Researcher: The target is ketosteroid isomerase from Actinomycetes: MTARTTPTVRGTAHTGGRRTSAGCAAVGERTIHGVTHREFTKLPELYAEDAVVEHPFAPVGSPERLLRGRDELREHFSRVLTRGLDMRAEDLLVHETADPEVIIAEFNYRGRVAATAEPIEIACVFVIRLRDGRIVSSRDHAHRAASPPGSC

The starting binder is an 86-residue minibinder: SKKGFFEKMRAVLNEALEKLKKGGKKKDIIKSIVKEFEKIAEEYKTYYTSLLEDMELLIKSAPEDEFDEVIKTMLKFVNKALKIIK

In silico complex, binder last:
């Protein structure tokens, strides 16, 4: 009787070879939506203790351009929280890659600055490596749309 | 310049779609994209070159029946960047 082993391998995914990537995709989606849902105190726990996060389009010399380890990530997410950005991740599509540890997520953050109502749109492509259910590295390519005329 | 970087990416990706429409093979189109991206990376020795490497991983990973959609996805990202950059 192999009921315990088995058919469980097939119960769910119809997206082909995404089962390993499905676990990775879920962690990636949770990270991306966690920013949207203001779960900033829980976000560092999705990362390995020594995780490395890059923001290649951040200004040269800015602290968020390269973040090493959970403590720097906590500080970063705290700064994001205090910016008062009311935005959601939209149009999320997760791509598997040839490396089963790596996914690529494309999406947009859309919303407003809460204090000013300034519209925000940030086009994003995140390249996320996961190991043992945690993010070990991420390169967060992000392009913010220009503000409307007259907002400074 | 940042704009020039993305304009060259757009040109490469548009040409790739054109080759695909003409019945070009995925393997040959990937090889062309990688070669052109290497030229862009050498020209623009910037922090943005990791984007080129990441895009190469994406195209190499795409299943045959999703290859054109992956290229279009890359183009959408590049076009959004160009819309933002003056």
């Amino acid at each position: 009787m192999t009921a315990r082993t088995t058919p469980t391998v097939r119960g769910t995914a119809h997206t082909g070879g995404r089962r390993t990537s499905a676990g990775c995709a879920a962690v990636g989606e949770r990270t991306i939506h966690g920013v949207t849902h203001r779960e900033f105190t829980k976000l560092p726990e999705l990362y390995a203790e020594d995780a490395v996060v890059e923001h290649p389009f951040a200004p040269v010399g800015s602290p968020e351009r390269l973040l090493r380890g959970r403590d720097e990530l906590r500080e970063h997410f705290s700064r994001v929280l205090t910016r008062g950005l009311d935005m959601r991740a939209e149009d999320l599509l997760v791509h598997e890659t040839a490396d089963p540890e790596v996914i690529i997520a494309e999406f947009n953050y859309r919303g407003r600055v809460a204090a000013t109502a300034e519209p925000i749109e940030i086009a994003c492509v995140f390249v996320i490596r996961l190991r043992d259910g945690r993010i070990v590295s991420s390169r967060d390519h992000a392009h913010r749309a220009a503000s409307p005329p007259g907002s400074c | 310049s940042k704009k020039g970087f993305f304009e060259k990416m757009r040109a490469v990706l548009n040409e790739a779609l054109e080759k695909l429409k003409k019945g070009g093979k995925k393997k040959d189109i990937i090889k062309s994209i990688v070669k052109e991206f290497e030229k862009i990376a050498e020209e623009y020795k910037t922090y943005y070159t990791s984007l080129l490497e990441d895009m190469e991983l994406l195209i190499k990973s795409a299943p045959e029946d999703e290859f054109d959609e992956v290229i279009k996805t890359m183009l959408k990202f590049v076009n959004k960047a160009l819309k933002i950059i003056k």

Modeller: Nothing here is measured; all structures and effects on binding are computed predictions.

Researcher: The first round is V70→L, in helix 4 of a binder with no reliable pose. Would it hurt predicted binding?

Modeller: Yes, it's predicted to hurt. The pose stays uncertain, so contacts can't say why. The starting design remains our template.

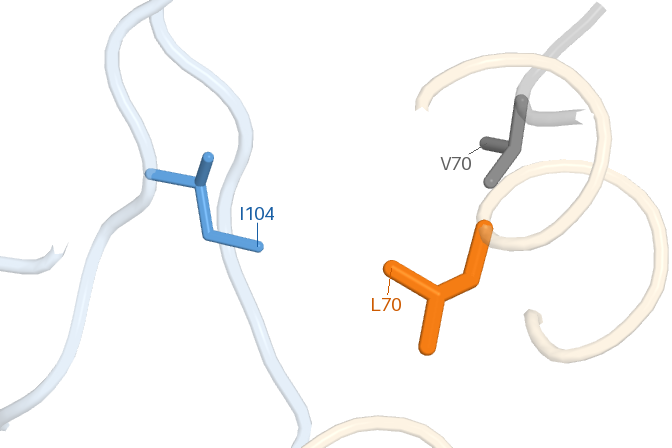
V70→L near target I104, with the old side chain gray, the new one orange and target residues blue. In every panel, a dashed line is a polar contact in that particular model; the text counts only contacts that most of the models share.

Researcher: Helix 3's L57 has no dependable contacts either. Is L57→M predicted to bind less or more avidly?

Modeller: Less avidly, in the model. Again there's no trustworthy pose to interpret.

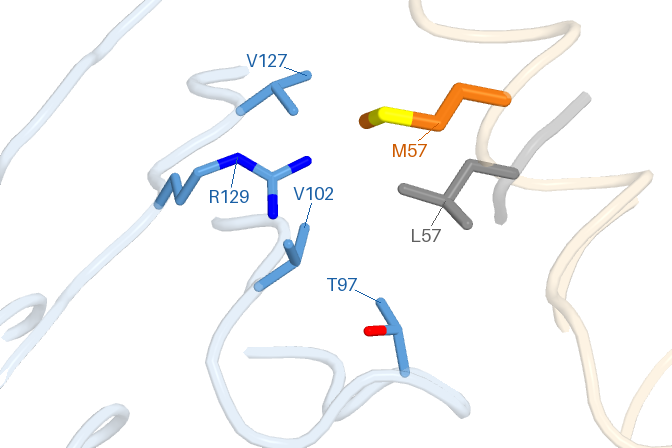
L57→M with target T97, V102, V127 and R129.

Researcher: How's predicted binding affected by K19→R, S50→A and K76→R together, in helices 1, 3 and 4 of that unplaced binder?

Modeller: Very positively, and this becomes the template. A pose emerges: A50 rests against target P56 and R139, R76 forms a salt bridge with target E106, and R19 makes no consistent contact. A small nonpolar group and a charge pair both look useful, but the credit can't be divided.

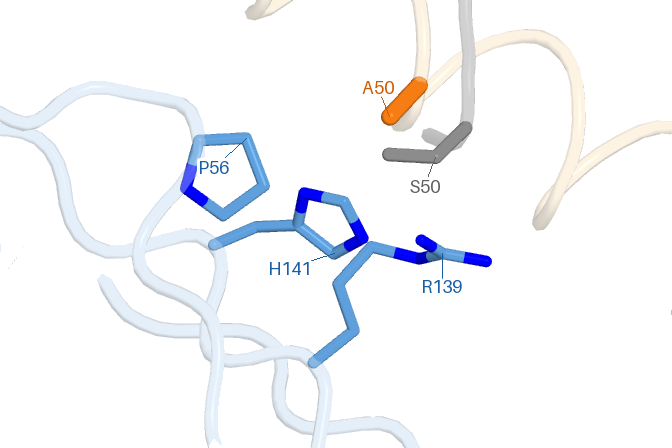
S50→A with target P56, R139 and H141.

Researcher: Y47, in helix 3, lies against target P56, F57, V60 and R65 and hydrogen-bonds to A58's backbone. Would Y47→P hurt?

Modeller: Yes, it's predicted to. Proline keeps only P56 and F57. Elsewhere, binder D54 gains target H141 and binder I84 loses target R144. Shorter reach over the target's loop may be the cost in this template.

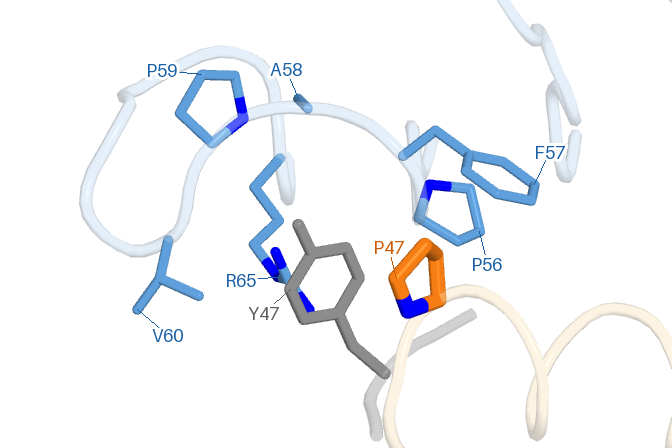
Y47→P with target P56, F57, V60 and R65.

Researcher: Replacing that same tyrosine, does Y47→D bind less or more avidly in the model?

Modeller: Less avidly, it predicts. Aspartate makes a salt bridge with target R65 but gives up the loop contacts, apparently a poor trade.

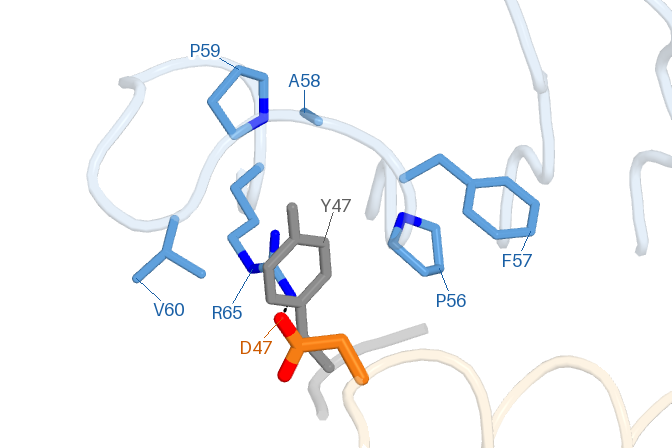
Y47→D with target P56, F57 and R65.

Researcher: T73, in helix 4, hydrogen-bonds to target H95 and E106 and leans on the latter. How's binding affected by T73→I?

Modeller: The predicted gain is large, and the template takes it on. Isoleucine fits against target H95 and I104. This part of the sheet seems to value hydrophobic cover over hydrogen bonds, which water can also supply.

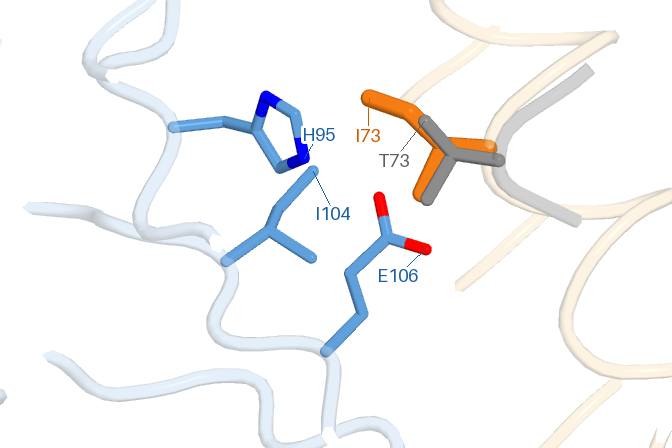
T73→I with target H95, I104 and E106.

Researcher: Next come Y47→D, E66→Q and A81→Q. Y47 covers target P56, F57, V60 and R65; loop residue E66 has no regular partner; helix 4's A81 touches target H143. Would these hurt?

Modeller: Yes, badly, by prediction. D47 pairs with target R65, Q66 grazes target E96, and Q81 hydrogen-bonds to H143. Binder K80 gains target A123, while binder F6 loses H143. Y47→D was already unfavorable alone, but the shares here are unknown.

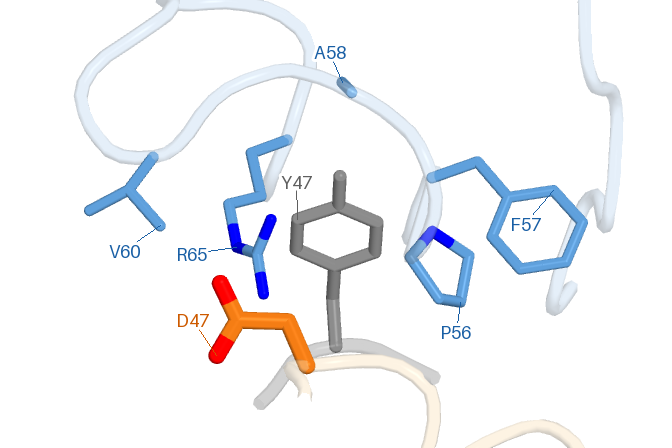
Y47→D with target P56, F57, V60 and R65.

Researcher: I84, in helix 4, contacts target E121 and A145. Less or more avid with I84→L?

Modeller: More avid, as modelled, so it joins the template. Leucine meets target E121, A123 and H143, and binder M74 now reaches target V125. Branching farther from the backbone may seat the helix better on the sheet.

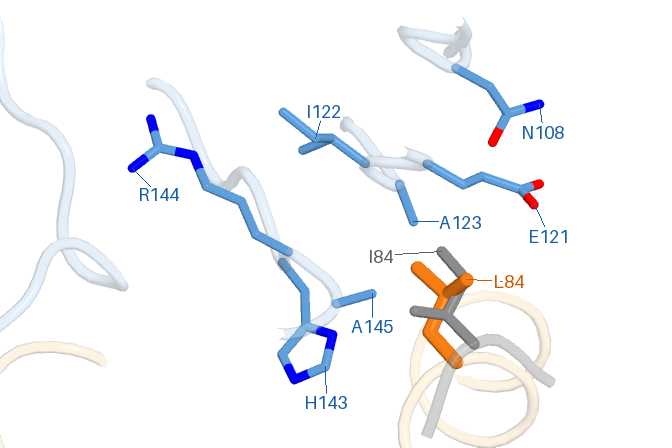
I84→L with target E121, A123, H143 and A145.

Researcher: Helix 3's L51 sits against target F57 and H141. How's binding affected by L51→Y?

Modeller: Negatively, the prediction says. Tyrosine keeps both and adds target V125, but binder M74 loses V125, while binder K80 gains target A123. The bigger ring may crowd the existing packing.

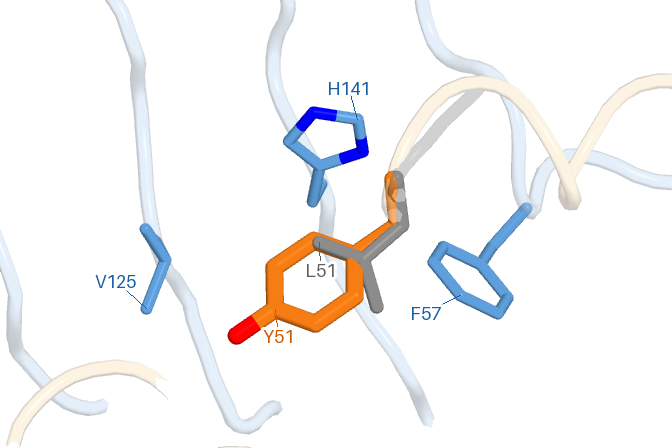
L51→Y with target F57, V125 and H141.

Researcher: Loop residue E66 now touches target V9. Would E66→S hurt?

Modeller: Yes, it's expected to. Serine finds no lasting partner, and binder M74 and L84 lose target V125 and H143 respectively. Perhaps it's too short to reach, though that doesn't explain the distant losses.

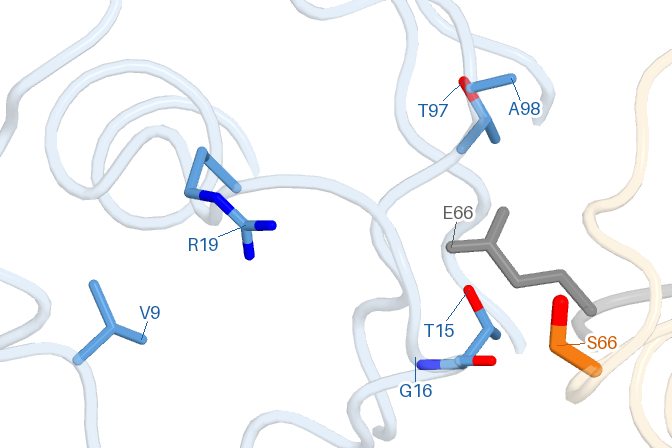
E66→S with target V9, T97 and A98.

Researcher: M74, in helix 4, rests on target V125. Less or more avid with M74→K?

Modeller: Far less, by prediction, and the pose becomes unreliable. Lysine probably puts a charge on a hydrophobic patch where shedding water is costly.

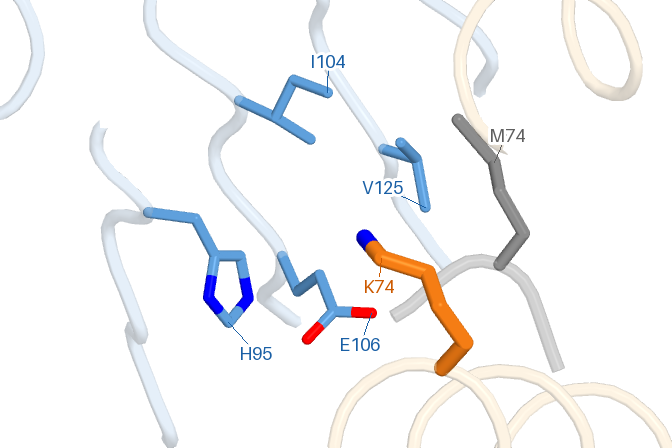
M74→K with target I104, E106 and V125.

Researcher: F77, also in helix 4, nestles among target F57, A123, C124, V125 and H141. How's binding affected by F77→R?

Modeller: Very negatively in the model, with no convincing pose left. This largely nonpolar site likely needs hydrophobic bulk and offers arginine no countercharge.

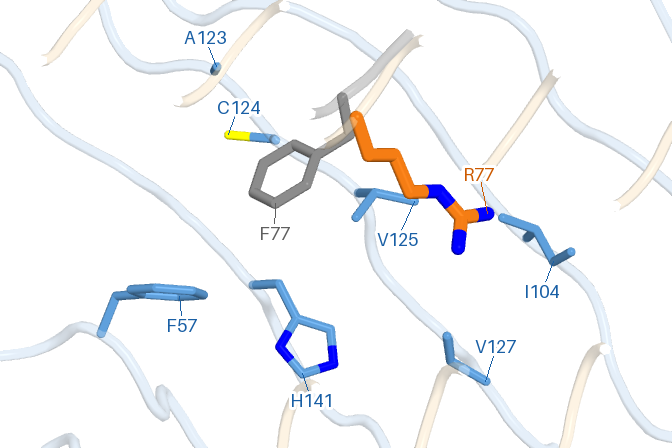
F77→R, laid onto the earlier design's pose, with target F57, A123, V125 and H141.

Researcher: Would A50→E hurt, where helix 3's alanine meets target P56 and R139?

Modeller: Yes, the predicted loss is large. Glutamate keeps those contacts but lies near target E54, another acid. Binder Y47 and Y48 lose P56, Y47 also loses target R65, and binder K2 gains target H143. Repulsion and bulk probably unsettle the helix.

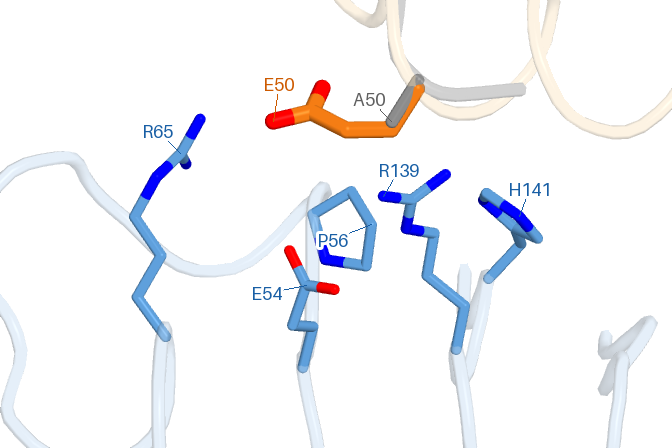
A50→E with target E54, P56 and R139.

Researcher: And A81→V, where helix 4 touches target H143: less or more avid?

Modeller: Much less, as computed. Valine still touches H143, and binder K2 now does too, but binder F6, Y48 and M74 lose target H143, P56 and V125 respectively. The gap may be too tight for branching, which helices also disfavor.

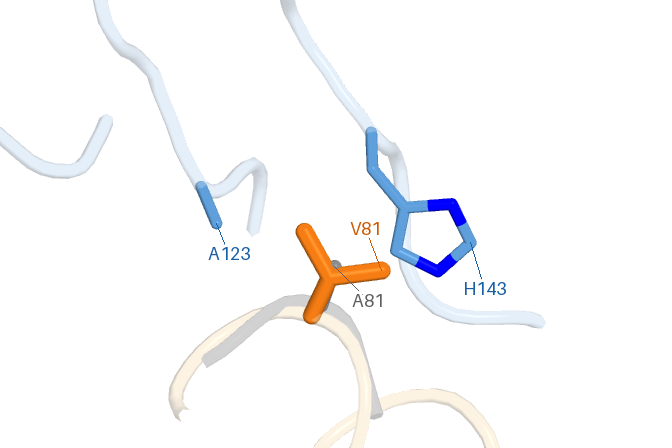
A81→V with target A123 and H143.

Researcher: Y47 now hydrogen-bonds to target E54 and lies against P56 and R65. How's binding affected by Y47→W?

Modeller: It isn't, really, in the prediction, so the template stands. Tryptophan keeps P56 and R65 without the hydrogen bond, suggesting that bond is dispensable. Binder E53's salt bridge to target R139 and binder L84's contact with target H143 also lapse.

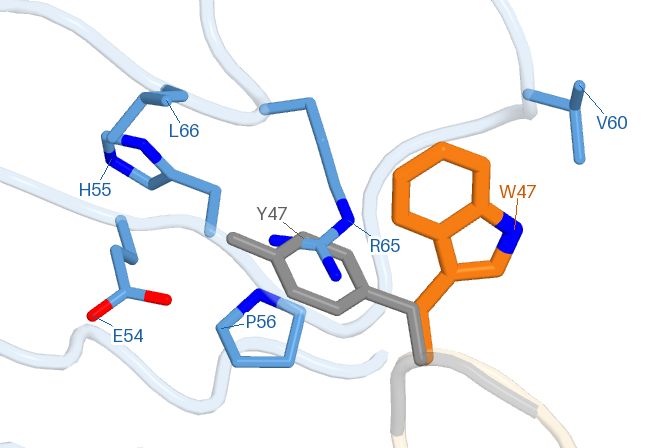
Y47→W with target E54, P56 and R65.

Researcher: Take Y47→R, E69→A and A81→V. Y47 has those same partners, helix 4's E69 has no steady one, and A81 touches target H143. Would they hurt?

Modeller: Yes, heavily, the model predicts. R47 hydrogen-bonds to the backbone of target F57 and A58 but approaches the like-charged R65. A69 stays unengaged and V81 keeps H143. Binder K80 pairs with target E106, while binder F6, Y48 and A50 lose contacts. A81→V alone fared very poorly, so arginine needn't be responsible.

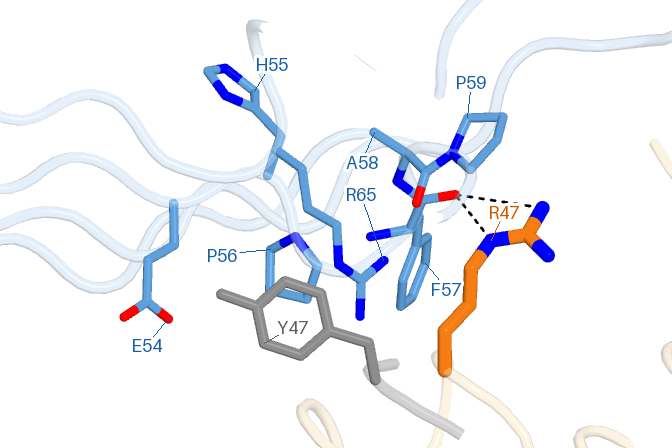
Y47→R with target F57, A58, P59 and R65.

Researcher: Now Y47→P, with F67→Y and I85→M in helix 4. Y47 meets target E54, P56 and R65, F67 has no regular contact, and I85 touches target H143. Less or more avid?

Modeller: About equally avid, by prediction, leaving the template unchanged. P47 touches only R65, Y67 stays free, and M85 keeps H143. Binder Y48 loses P56, and binder E53 its bridge to target R139. Proline was unfavorable earlier, so the newer template or the accompanying mutations may compensate.

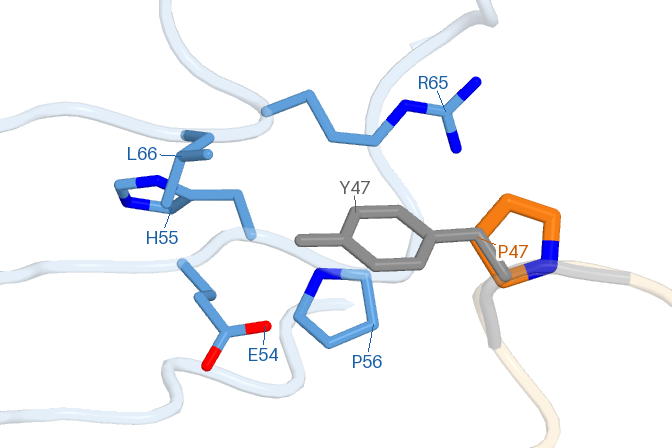
Y47→P with target E54, P56 and R65.

Researcher: Back at L51, against target F57 and H141, how's binding affected by L51→D?

Modeller: Predicted binding falls sharply, and the pose is no longer dependable. Burying a short acid beside those rings is probably costly. Given the tyrosine result, both size and nonpolar character seem to matter.

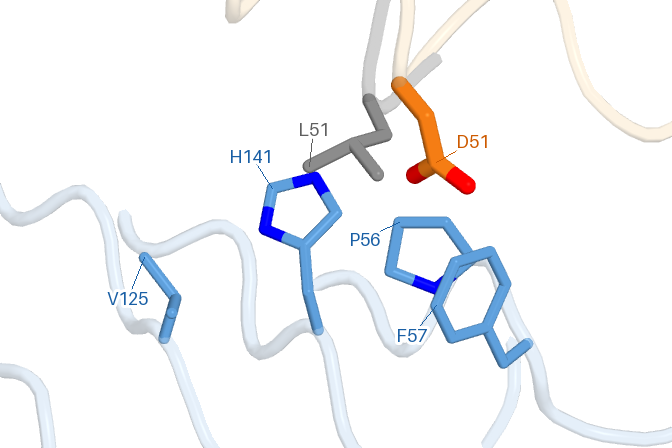
L51→D with target F57, V125 and H141.

Researcher: Would L51→T, P63→Y and E66→L hurt? L51 touches target F57 and H141, while loop residues P63 and E66 touch target A98 and V9 respectively.

Modeller: Yes, they're predicted to hurt greatly. T51 and Y63 hold no steady contacts, and L66 meets target T97. Binder Y47 shifts from target P56 and R65 to V60, and binder Y48 loses P56. Losing leucine 51 may contribute, but no mutation is isolated.

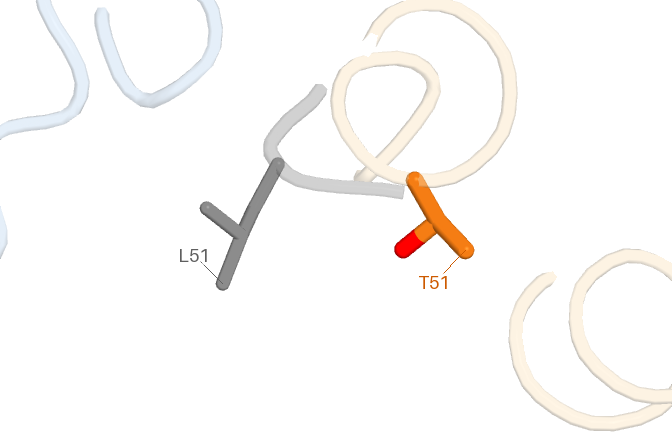
L51→T, with the old binder laid onto the new pose and no target residue close enough to draw.

Researcher: Which design is best overall?

Modeller: The template carrying K19→R, S50→A, T73→I, K76→R and I84→L. It has a confidently modelled interface and is predicted to bind far better than the start: SKKGFFEKMRAVLNEALERLKKGGKKKDIIKSIVKEFEKIAEEYKTYYTALLEDMELLIKSAPEDEFDEVIKIMLRFVNKALKLIK

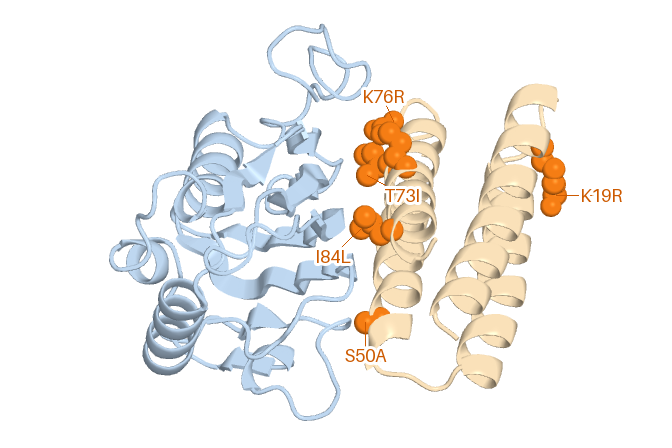
The final complex, with the target pale blue, the binder pale orange and side chains that differ from the start as orange spheres.

Researcher: What does this target want from a binder?

Modeller: The predictions favor well-fitted hydrophobic side chains on helices 3 and 4, covering the target's sheet and its P56–F57 loop. At the center, binder F77 and L51 meet target F57 and H141, with binder M74 on target V125. Isoleucine suits position 73, against target H95 and I104, and leucine suits 84, by target A123 and H143. Positions 50 and 81 favor small alanines. Position 47 accepts tyrosine or tryptophan, though an aromatic ring isn't always required.

Around that core, binder R76 pairs with target E106, and binder E53 and D54 with target R139, though none is tested alone. Glutamate is preferred to serine at binder 66.

The predictions argue against charges at binder 51, 74 and 77, an acid at 47 or 50, and extra bulk at 51 or 81. A new hydrogen bond or salt bridge doesn't appear to repay disturbed packing.